Side-chain substitutions in a minibinder against the REDY-like protein HapK

The surface that the binder covers on HapK, a REDY-like protein from Pseudomonadota, is mostly helical, with a little loop and strand alongside. It mixes threonines, alanines and larger nonpolar side chains with charged residues of both signs. The 90-residue minibinder lies against it with its first and third helices. All structures here are computed models, and every binding outcome is a prediction drawn from them, not a measurement.

Target sequence: MRIIVLLNLKPGKDEADYLKWAKETDLPTVNSLASVKNFQILKAISLLGNDGQPPYQYIEILDIANMPLFTEETRTNVMTKVAAEFNEWATPTFIITEDLSDAS

Starting binder sequence: SNLDILKIAAFLALFQIFFAFKEGDKAAAEEIMRGLKEQLKSRGTAEEIKEIKEYLQDAMKNLEEAFGEDISEMRKFVEKGMDEAIEAVQ

A model of the two together, with the target as the first chain:
């Protein structure tokens, strides 16, 4: 179960401060969840074969092993704080996906 | 499951509502709640929506404790929206 998150930082937010928060809080907290296989944050560098700007600054990949457990973990004090802090940094778009690869 | 997907959708909407209230944008909060109510009414049973309401109540309590902020106005708004969705499907 993968949720893809597309985001831009809100106006006036400093990228270096966001990256510090993401590396010190977001990444370790979400990766510590028993329901989460892996959580990655990717920085969009450039478009392939195009000089234009990527439409999103960052892409997150949240790989969830256990959806019922994840819903219980997300409502905890720790996760509600992290989710609120994330929404203070950025305006995210969450995309629920289905894995169409042969492994799924 | 359908219930788990609806819980995550409601959880995400909660934070959008939270920041709409902090910015004083009541119209944005109402649009977000309207969209959530449409999803709940089209996909959820009254029992499932009641469970999602309890889930959001716990999330709001934890949000209030984590930030030390008074969210009583937002809480009333969210609970009213959830009650309206429950009533619509009963």
């Amino acid at each position: 179960m993968r949720i893809i998150v597309l985001l831009n930082l809100k106006p006036g937010k400093d990228e270096a401060d966001y990256l510090k928060w993401a590396k010190e809080t977001d990444l370790p907290t979400v990766n510590s969840l028993a329901s989460v296989k892996n959580f990655q944050i990717l920085k969009a560098i450039s478009l392939l074969g195009n000089d234009g700007q990527p439409p999103y600054q960052y892409i997150e990949i949240l790989d969830i092993a256990n959806m019922p457990l994840f819903t219980e973990e997300t409502r905890t004090n720790v996760m509600t704080k992290v989710a609120a802090e994330f929404n203070e940094w950025a305006t995210p778009t969450f995309i629920i996906t289905e894995d169409l690869s042969d492994a799924s | 499951s359908n219930l788990d997907i609806l819980k995550i959708a409601a959880f995400l909407a909660l934070f959008q509502i939270f920041f709409a209230f902090k910015e004083g944008d009541k119209a944005a909060a109402e649009e977000i709640m309207r969209g959530l109510k449409e999803q709940l009414k089209s996909r959820g049973t009254a029992e499932e929506i009641k469970e999602i309401k309890e889930y959001l109540q716990d999330a709001m309590k934890n949000l209030e404790e984590a930030f030390g902020e008074d969210i009583s106005e937002m809480r009333k708004f969210v609970e009213k929206g959830m009650d309206e969705a429950i009533e619509a499907v009963q």

Each trial makes one substitution in the running best, which is initially the starting design.

Trial 1 makes Asn62→Leu in the binder's third helix, where the asparagine hydrogen-bonds to the backbone of target Arg75 and touches Thr76, Asn77 and Thr80. Against the target, the variant is predicted to perform on par with the running best. Leucine rests against target Arg75, Thr76 and Thr80, and nonpolar packing may make up for the lost hydrogen bond. The substitution is not kept.

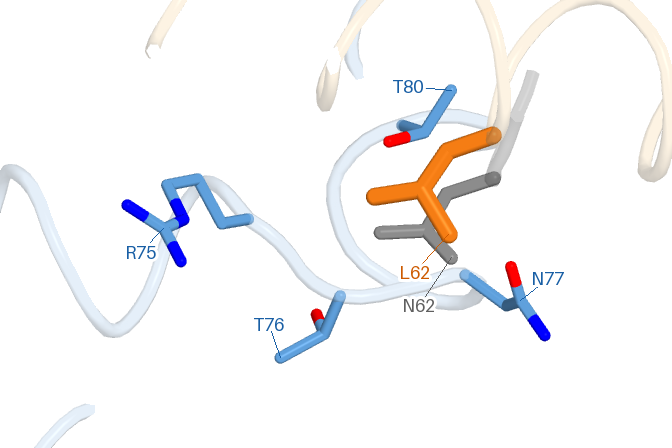
Asn62→Leu, with the old side chain in gray, the new one in orange, and target Arg75, Thr76, Asn77 and Thr80 in blue. In every panel, a dashed line is a polar contact in that particular model; only those that persist from model to model count as bonds in the text.

Trial 2 makes Glu54→Leu in the same helix, replacing a glutamate that only grazes target Arg75. Given this substitution, binding is expected to be unaltered. Leucine finds no stable partner, probably because the position lies at the margin of the interface, and Glu54 stays.

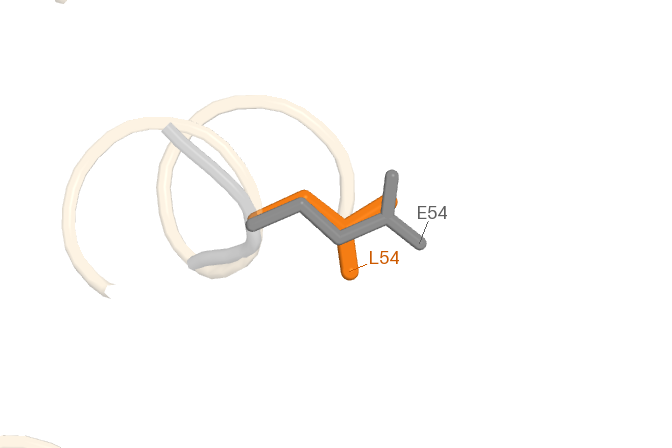
Glu54→Leu, with no target residue near enough to be drawn.

Trial 3 replaces that glutamate, with its faint contact to target Arg75, by a β-branched residue. Glu54→Val is evaluated for its effect on binding, and the prediction is neutral. Valine also makes no lasting contact and is not kept, which again suggests that this side chain contributes little.

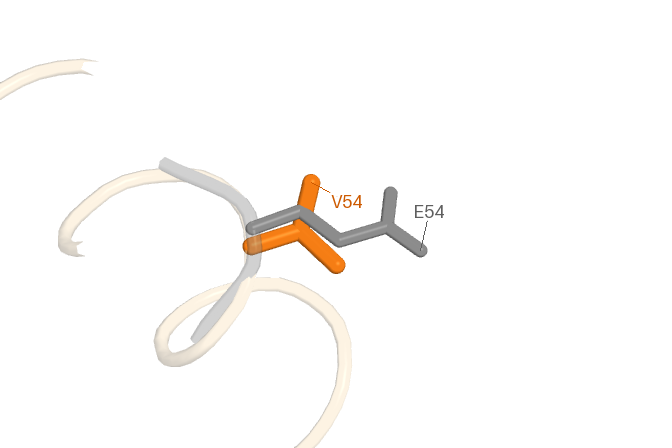
Glu54→Val, with no target residue within drawing distance.

Trial 4 reverses a charge in the first helix, where binder Asp4 lies against target Met67, Pro68 and Thr71. The prediction for Asp4→Lys: a worse binder. The variant cannot be placed reliably on the target, so contacts offer no explanation. Lysine's length or its charge, generally unfavorable near the start of a helix, could be responsible. Asp4 stays.

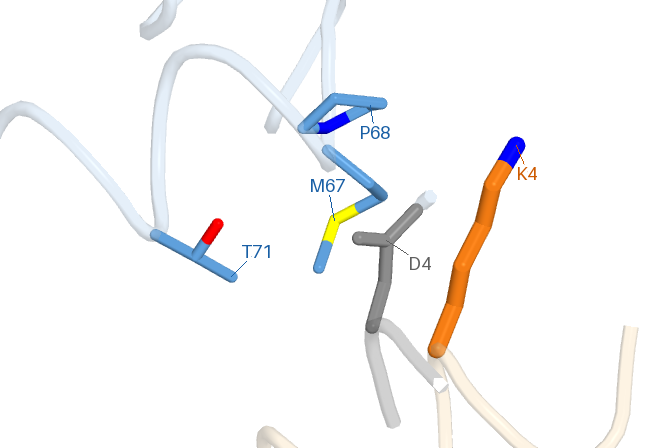
Asp4→Lys beside target Met67, Pro68 and Thr71.

Trial 5 makes Tyr55→Ser in the third helix. The tyrosine packs against target Thr71 and Arg75 and hydrogen-bonds to Thr74 and the Thr71 backbone. The variant is predicted to be affinity-lowering and is set aside. Its bound arrangement is uncertain, but serine is probably too short to supply the ring's packing or reach the same partners with its hydroxyl.

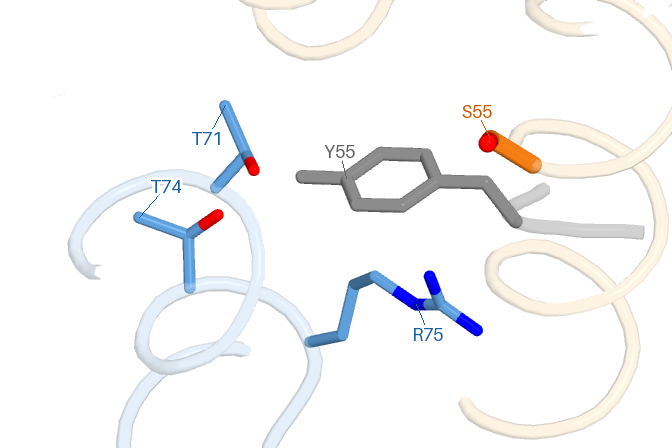
Tyr55→Ser beside target Thr71, Thr74 and Arg75.

Trial 6, Ala66→Gly, removes a third-helix methyl group that touches target Lys81. Edited in this way, the binder is expected to bind just as strongly. Glycine has no persistent target contact, which suggests that the methyl is dispensable. The running best is unchanged.

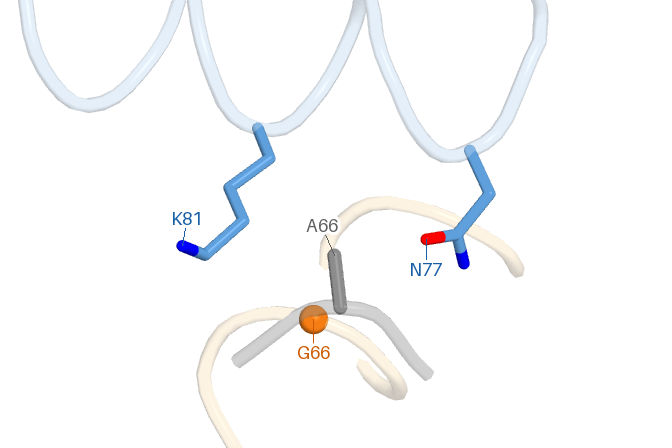
Ala66→Gly near target Asn77 and Lys81.

Trial 7 makes Lys7→Gln in the first helix, where the lysine touches target Thr71 and forms a salt bridge with Glu72. The modelled variant performs on par with the running best and is not kept. Glutamine merely brushes Thr71 and the bridge is gone, so that ion pair seems to be worth little, as is common where water competes for the charges.

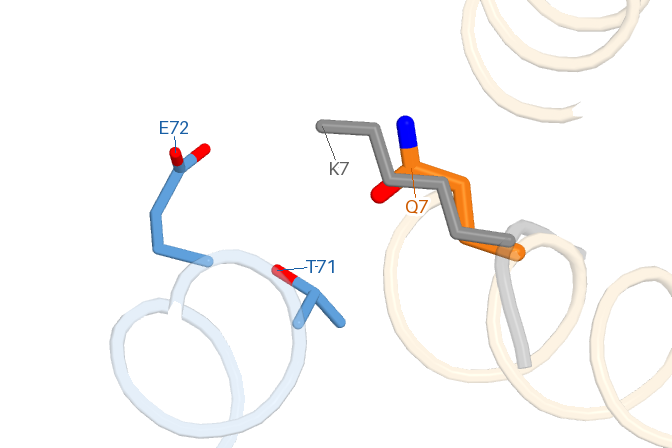
Lys7→Gln beside target Thr71 and Glu72.

Trial 8 makes Phe19→Gln farther along the first helix, where the ring meets target Ala84, Asn87 and Glu88. Given this substitution, binding is expected to improve. Glutamine packs against Glu88, binder Phe18 reaches target Ala84, and binder Lys22 and Glu23 form salt bridges with target Glu88 and Lys10, respectively. Binder Phe15 loses target Asn87, and binder Asn62 loses target Thr80. An amide probably suits this polar patch better than a phenyl ring and may let its neighbors approach. The variant becomes the running best.

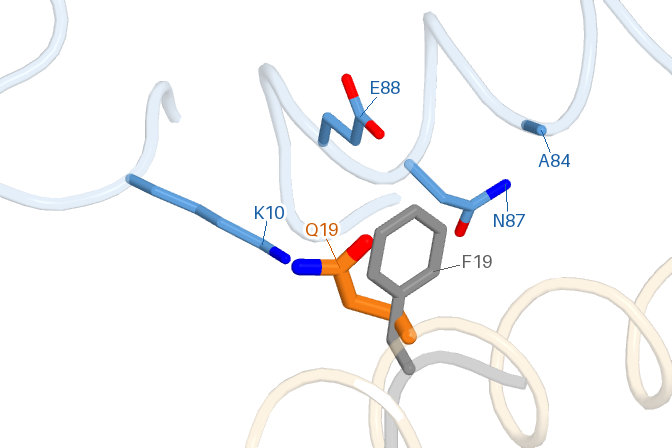
Phe19→Gln among target Lys10, Ala84, Asn87 and Glu88.

Trial 9 concerns binder Phe67, in the third helix against target Lys81 and Ala84. Phe67→Met is evaluated for its effect on binding, and the prediction is strongly favorable. Methionine keeps both partners. Binder Ile8 and Ala59 gain contacts with target Met67 and Arg75, respectively, and binder Leu63 gains a backbone hydrogen bond to target Thr80. A slimmer, flexible side chain may let the whole binder seat more closely. The substitution is carried forward.

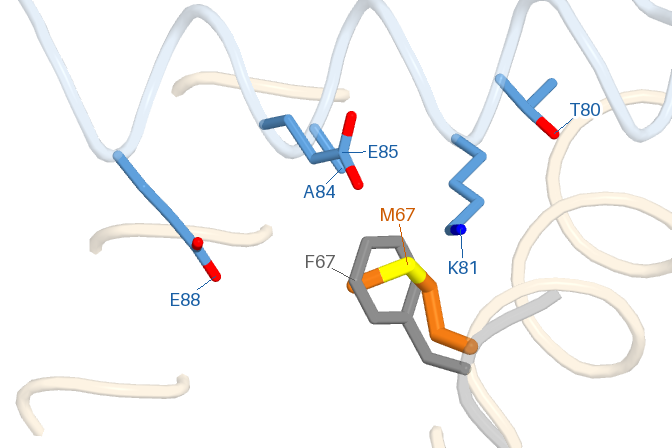
Phe67→Met among target Thr80, Lys81, Ala84, Glu85 and Glu88.

Trial 10 replaces binder Glu65, a third-helix residue hydrogen-bonded to target Asn77. The prediction for Glu65→Leu: no change in binding. Leucine scarcely reaches Asn77, so the hydrogen bond appears to add little. Glu65 stays.

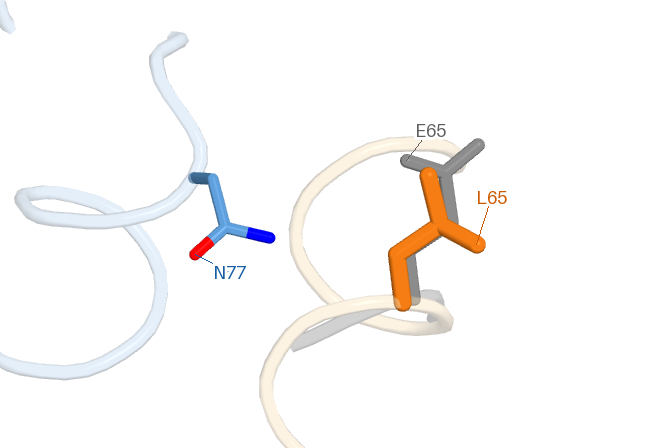
Glu65→Leu beside target Asn77.

Trial 11 makes Asn62→Asp. In the running best, the asparagine hydrogen-bonds to the backbone of target Arg75 and touches Thr76 and Asn77. The variant is computed to be affinity-lowering and is dropped. Aspartate trades these contacts for packing and a salt bridge with Arg75, while binder Asp4, Phe18 and Ala59 lose contacts and binder Ala66 reaches target Thr80. Since leucine is tolerated here in the starting design, a poorly placed charge is a likelier cause than the missing hydrogen bond alone.

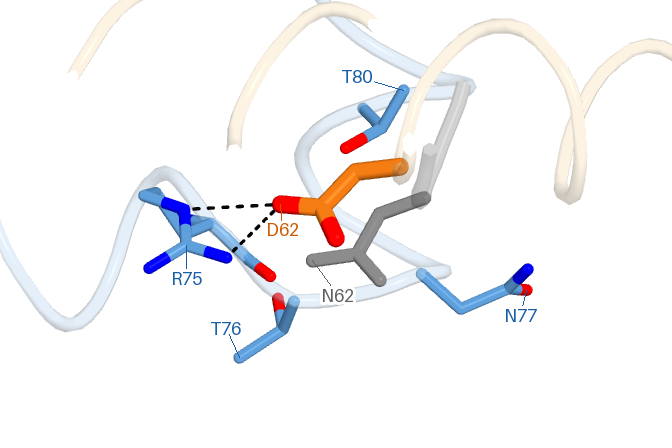
Asn62→Asp beside target Arg75, Thr76, Asn77 and Thr80.

Trial 12 makes Phe15→Met in the first helix, where the ring covers target Thr80, Ala83 and Ala84. With this edit, the binder is predicted to bind more strongly. Methionine covers the alanines and binder Phe11 packs against Thr80, although binder Leu63 loses its hydrogen bond to that residue. A pliable chain may follow the alanine surface more easily than a rigid ring. The variant becomes the running best.

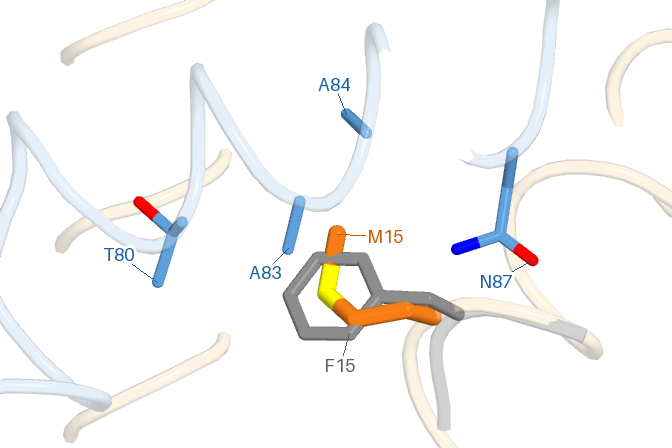
Phe15→Met beside target Thr80, Ala83, Ala84 and Asn87.

Trial 13 makes Tyr55→Met, replacing the residue that hydrogen-bonds to target Thr71 and Thr74 and packs against Thr71 and Arg75. Against the target, this variant is predicted to perform worse than the running best. Methionine retains only the Arg75 contact. Together with the serine result, this suggests that the site needs both the ring and the hydroxyl it positions. Tyr55 stays.

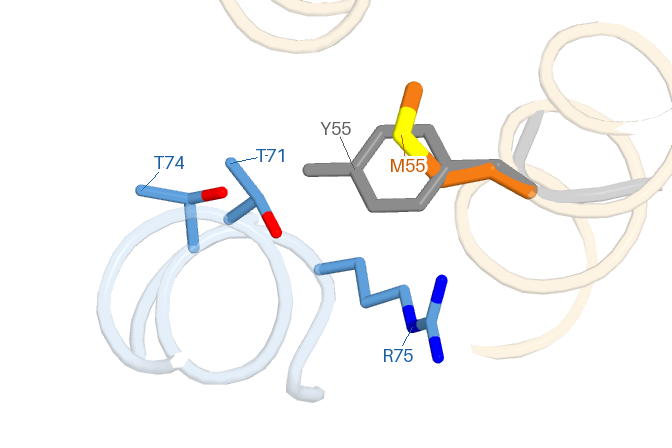
Tyr55→Met beside target Thr71, Thr74 and Arg75.

Trial 14 makes Met67→Arg in the binder, whose methionine lies against target Lys81 and Ala84. Given this substitution, the expected binding is unaltered. Arginine keeps Ala84 and exchanges the Lys81 contact for a salt bridge with target Glu88, apparently an even trade. Flexibility may matter more here than nonpolar character. The methionine is retained.

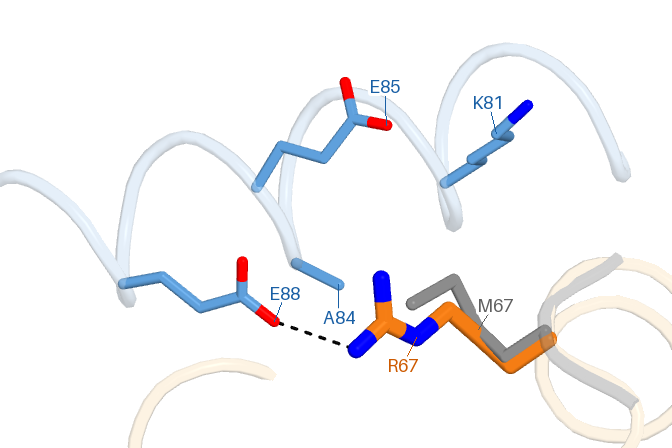
Binder Met67→Arg among target Lys81, Ala84, Glu85 and Glu88.

Trial 15 shortens binder Ile8, which sits in the first helix against target Met67, Phe70 and Thr71. Ile8→Val is evaluated, and its computed effect on binding is neutral. Valine holds only Phe70, which may be the contact that matters most at this position. Ile8 stays.

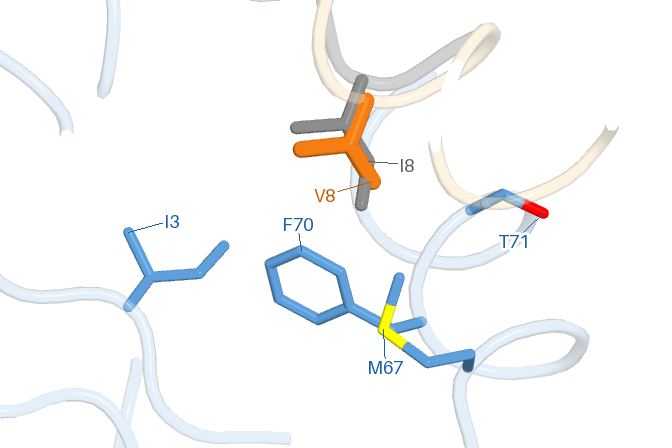
Ile8→Val among target Ile3, Met67, Phe70 and Thr71.

Trial 16 makes Asn62→Asp in the binder that now carries Met15. The asparagine still hydrogen-bonds to the backbone of target Arg75 and touches Thr76 and Asn77. So edited, the binder is expected to bind less strongly. Aspartate keeps Thr76 and Asn77 and forms a salt bridge with Arg75, but the backbone hydrogen bond disappears and binder Asp58 loses its own bridge to that arginine. The neighboring carboxylates may repel each other and compete for one partner. Asn62 stays.

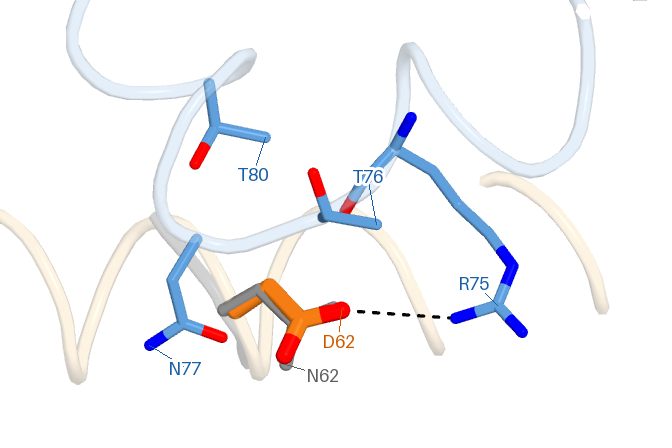
Asn62→Asp with target Arg75, Thr76, Asn77 and Thr80.

The overall best design carries Phe19→Gln, Phe67→Met and Phe15→Met, and is predicted to bind far better than the start.

Final binder sequence: SNLDILKIAAFLALMQIFQAFKEGDKAAAEEIMRGLKEQLKSRGTAEEIKEIKEYLQDAMKNLEEAMGEDISEMRKFVEKGMDEAIEAVQ

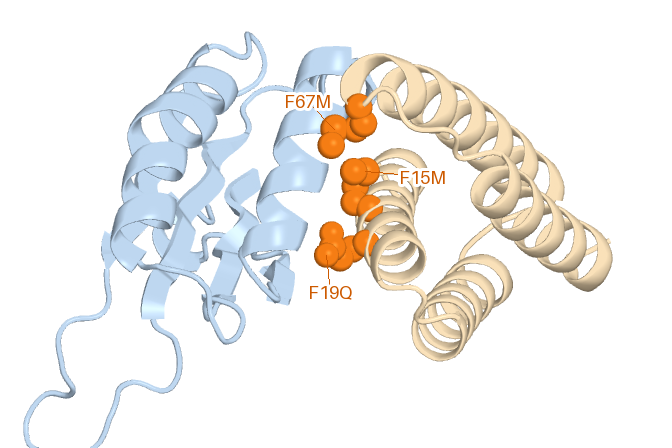
The final complex, with the target in pale blue, the binder in pale orange and the side chains that differ from the start as orange spheres.

The predictions favor a binder that holds target Thr71, Thr74 and Arg75 with a tyrosine at position 55, keeps aspartate at 4, and has an uncharged residue at 62 near Asp58. Over target Ala84 and its neighbors, they prefer flexible chains to phenylalanine at two positions: methionine at 15, and methionine or arginine at 67. Glutamine is favored at 19, facing target Asn87 and Glu88. Isoleucine or valine at 8 serves to cover target Phe70, while binder Phe11, Leu12, Phe18 and Leu63 add nonpolar contacts whose importance is untested. Binder positions 7, 54, 65 and 66 tolerate the substitutions tried. The predictions advise against lysine at 4, serine or methionine at 55, aspartate at 62, and phenylalanine at 15, 19 or 67.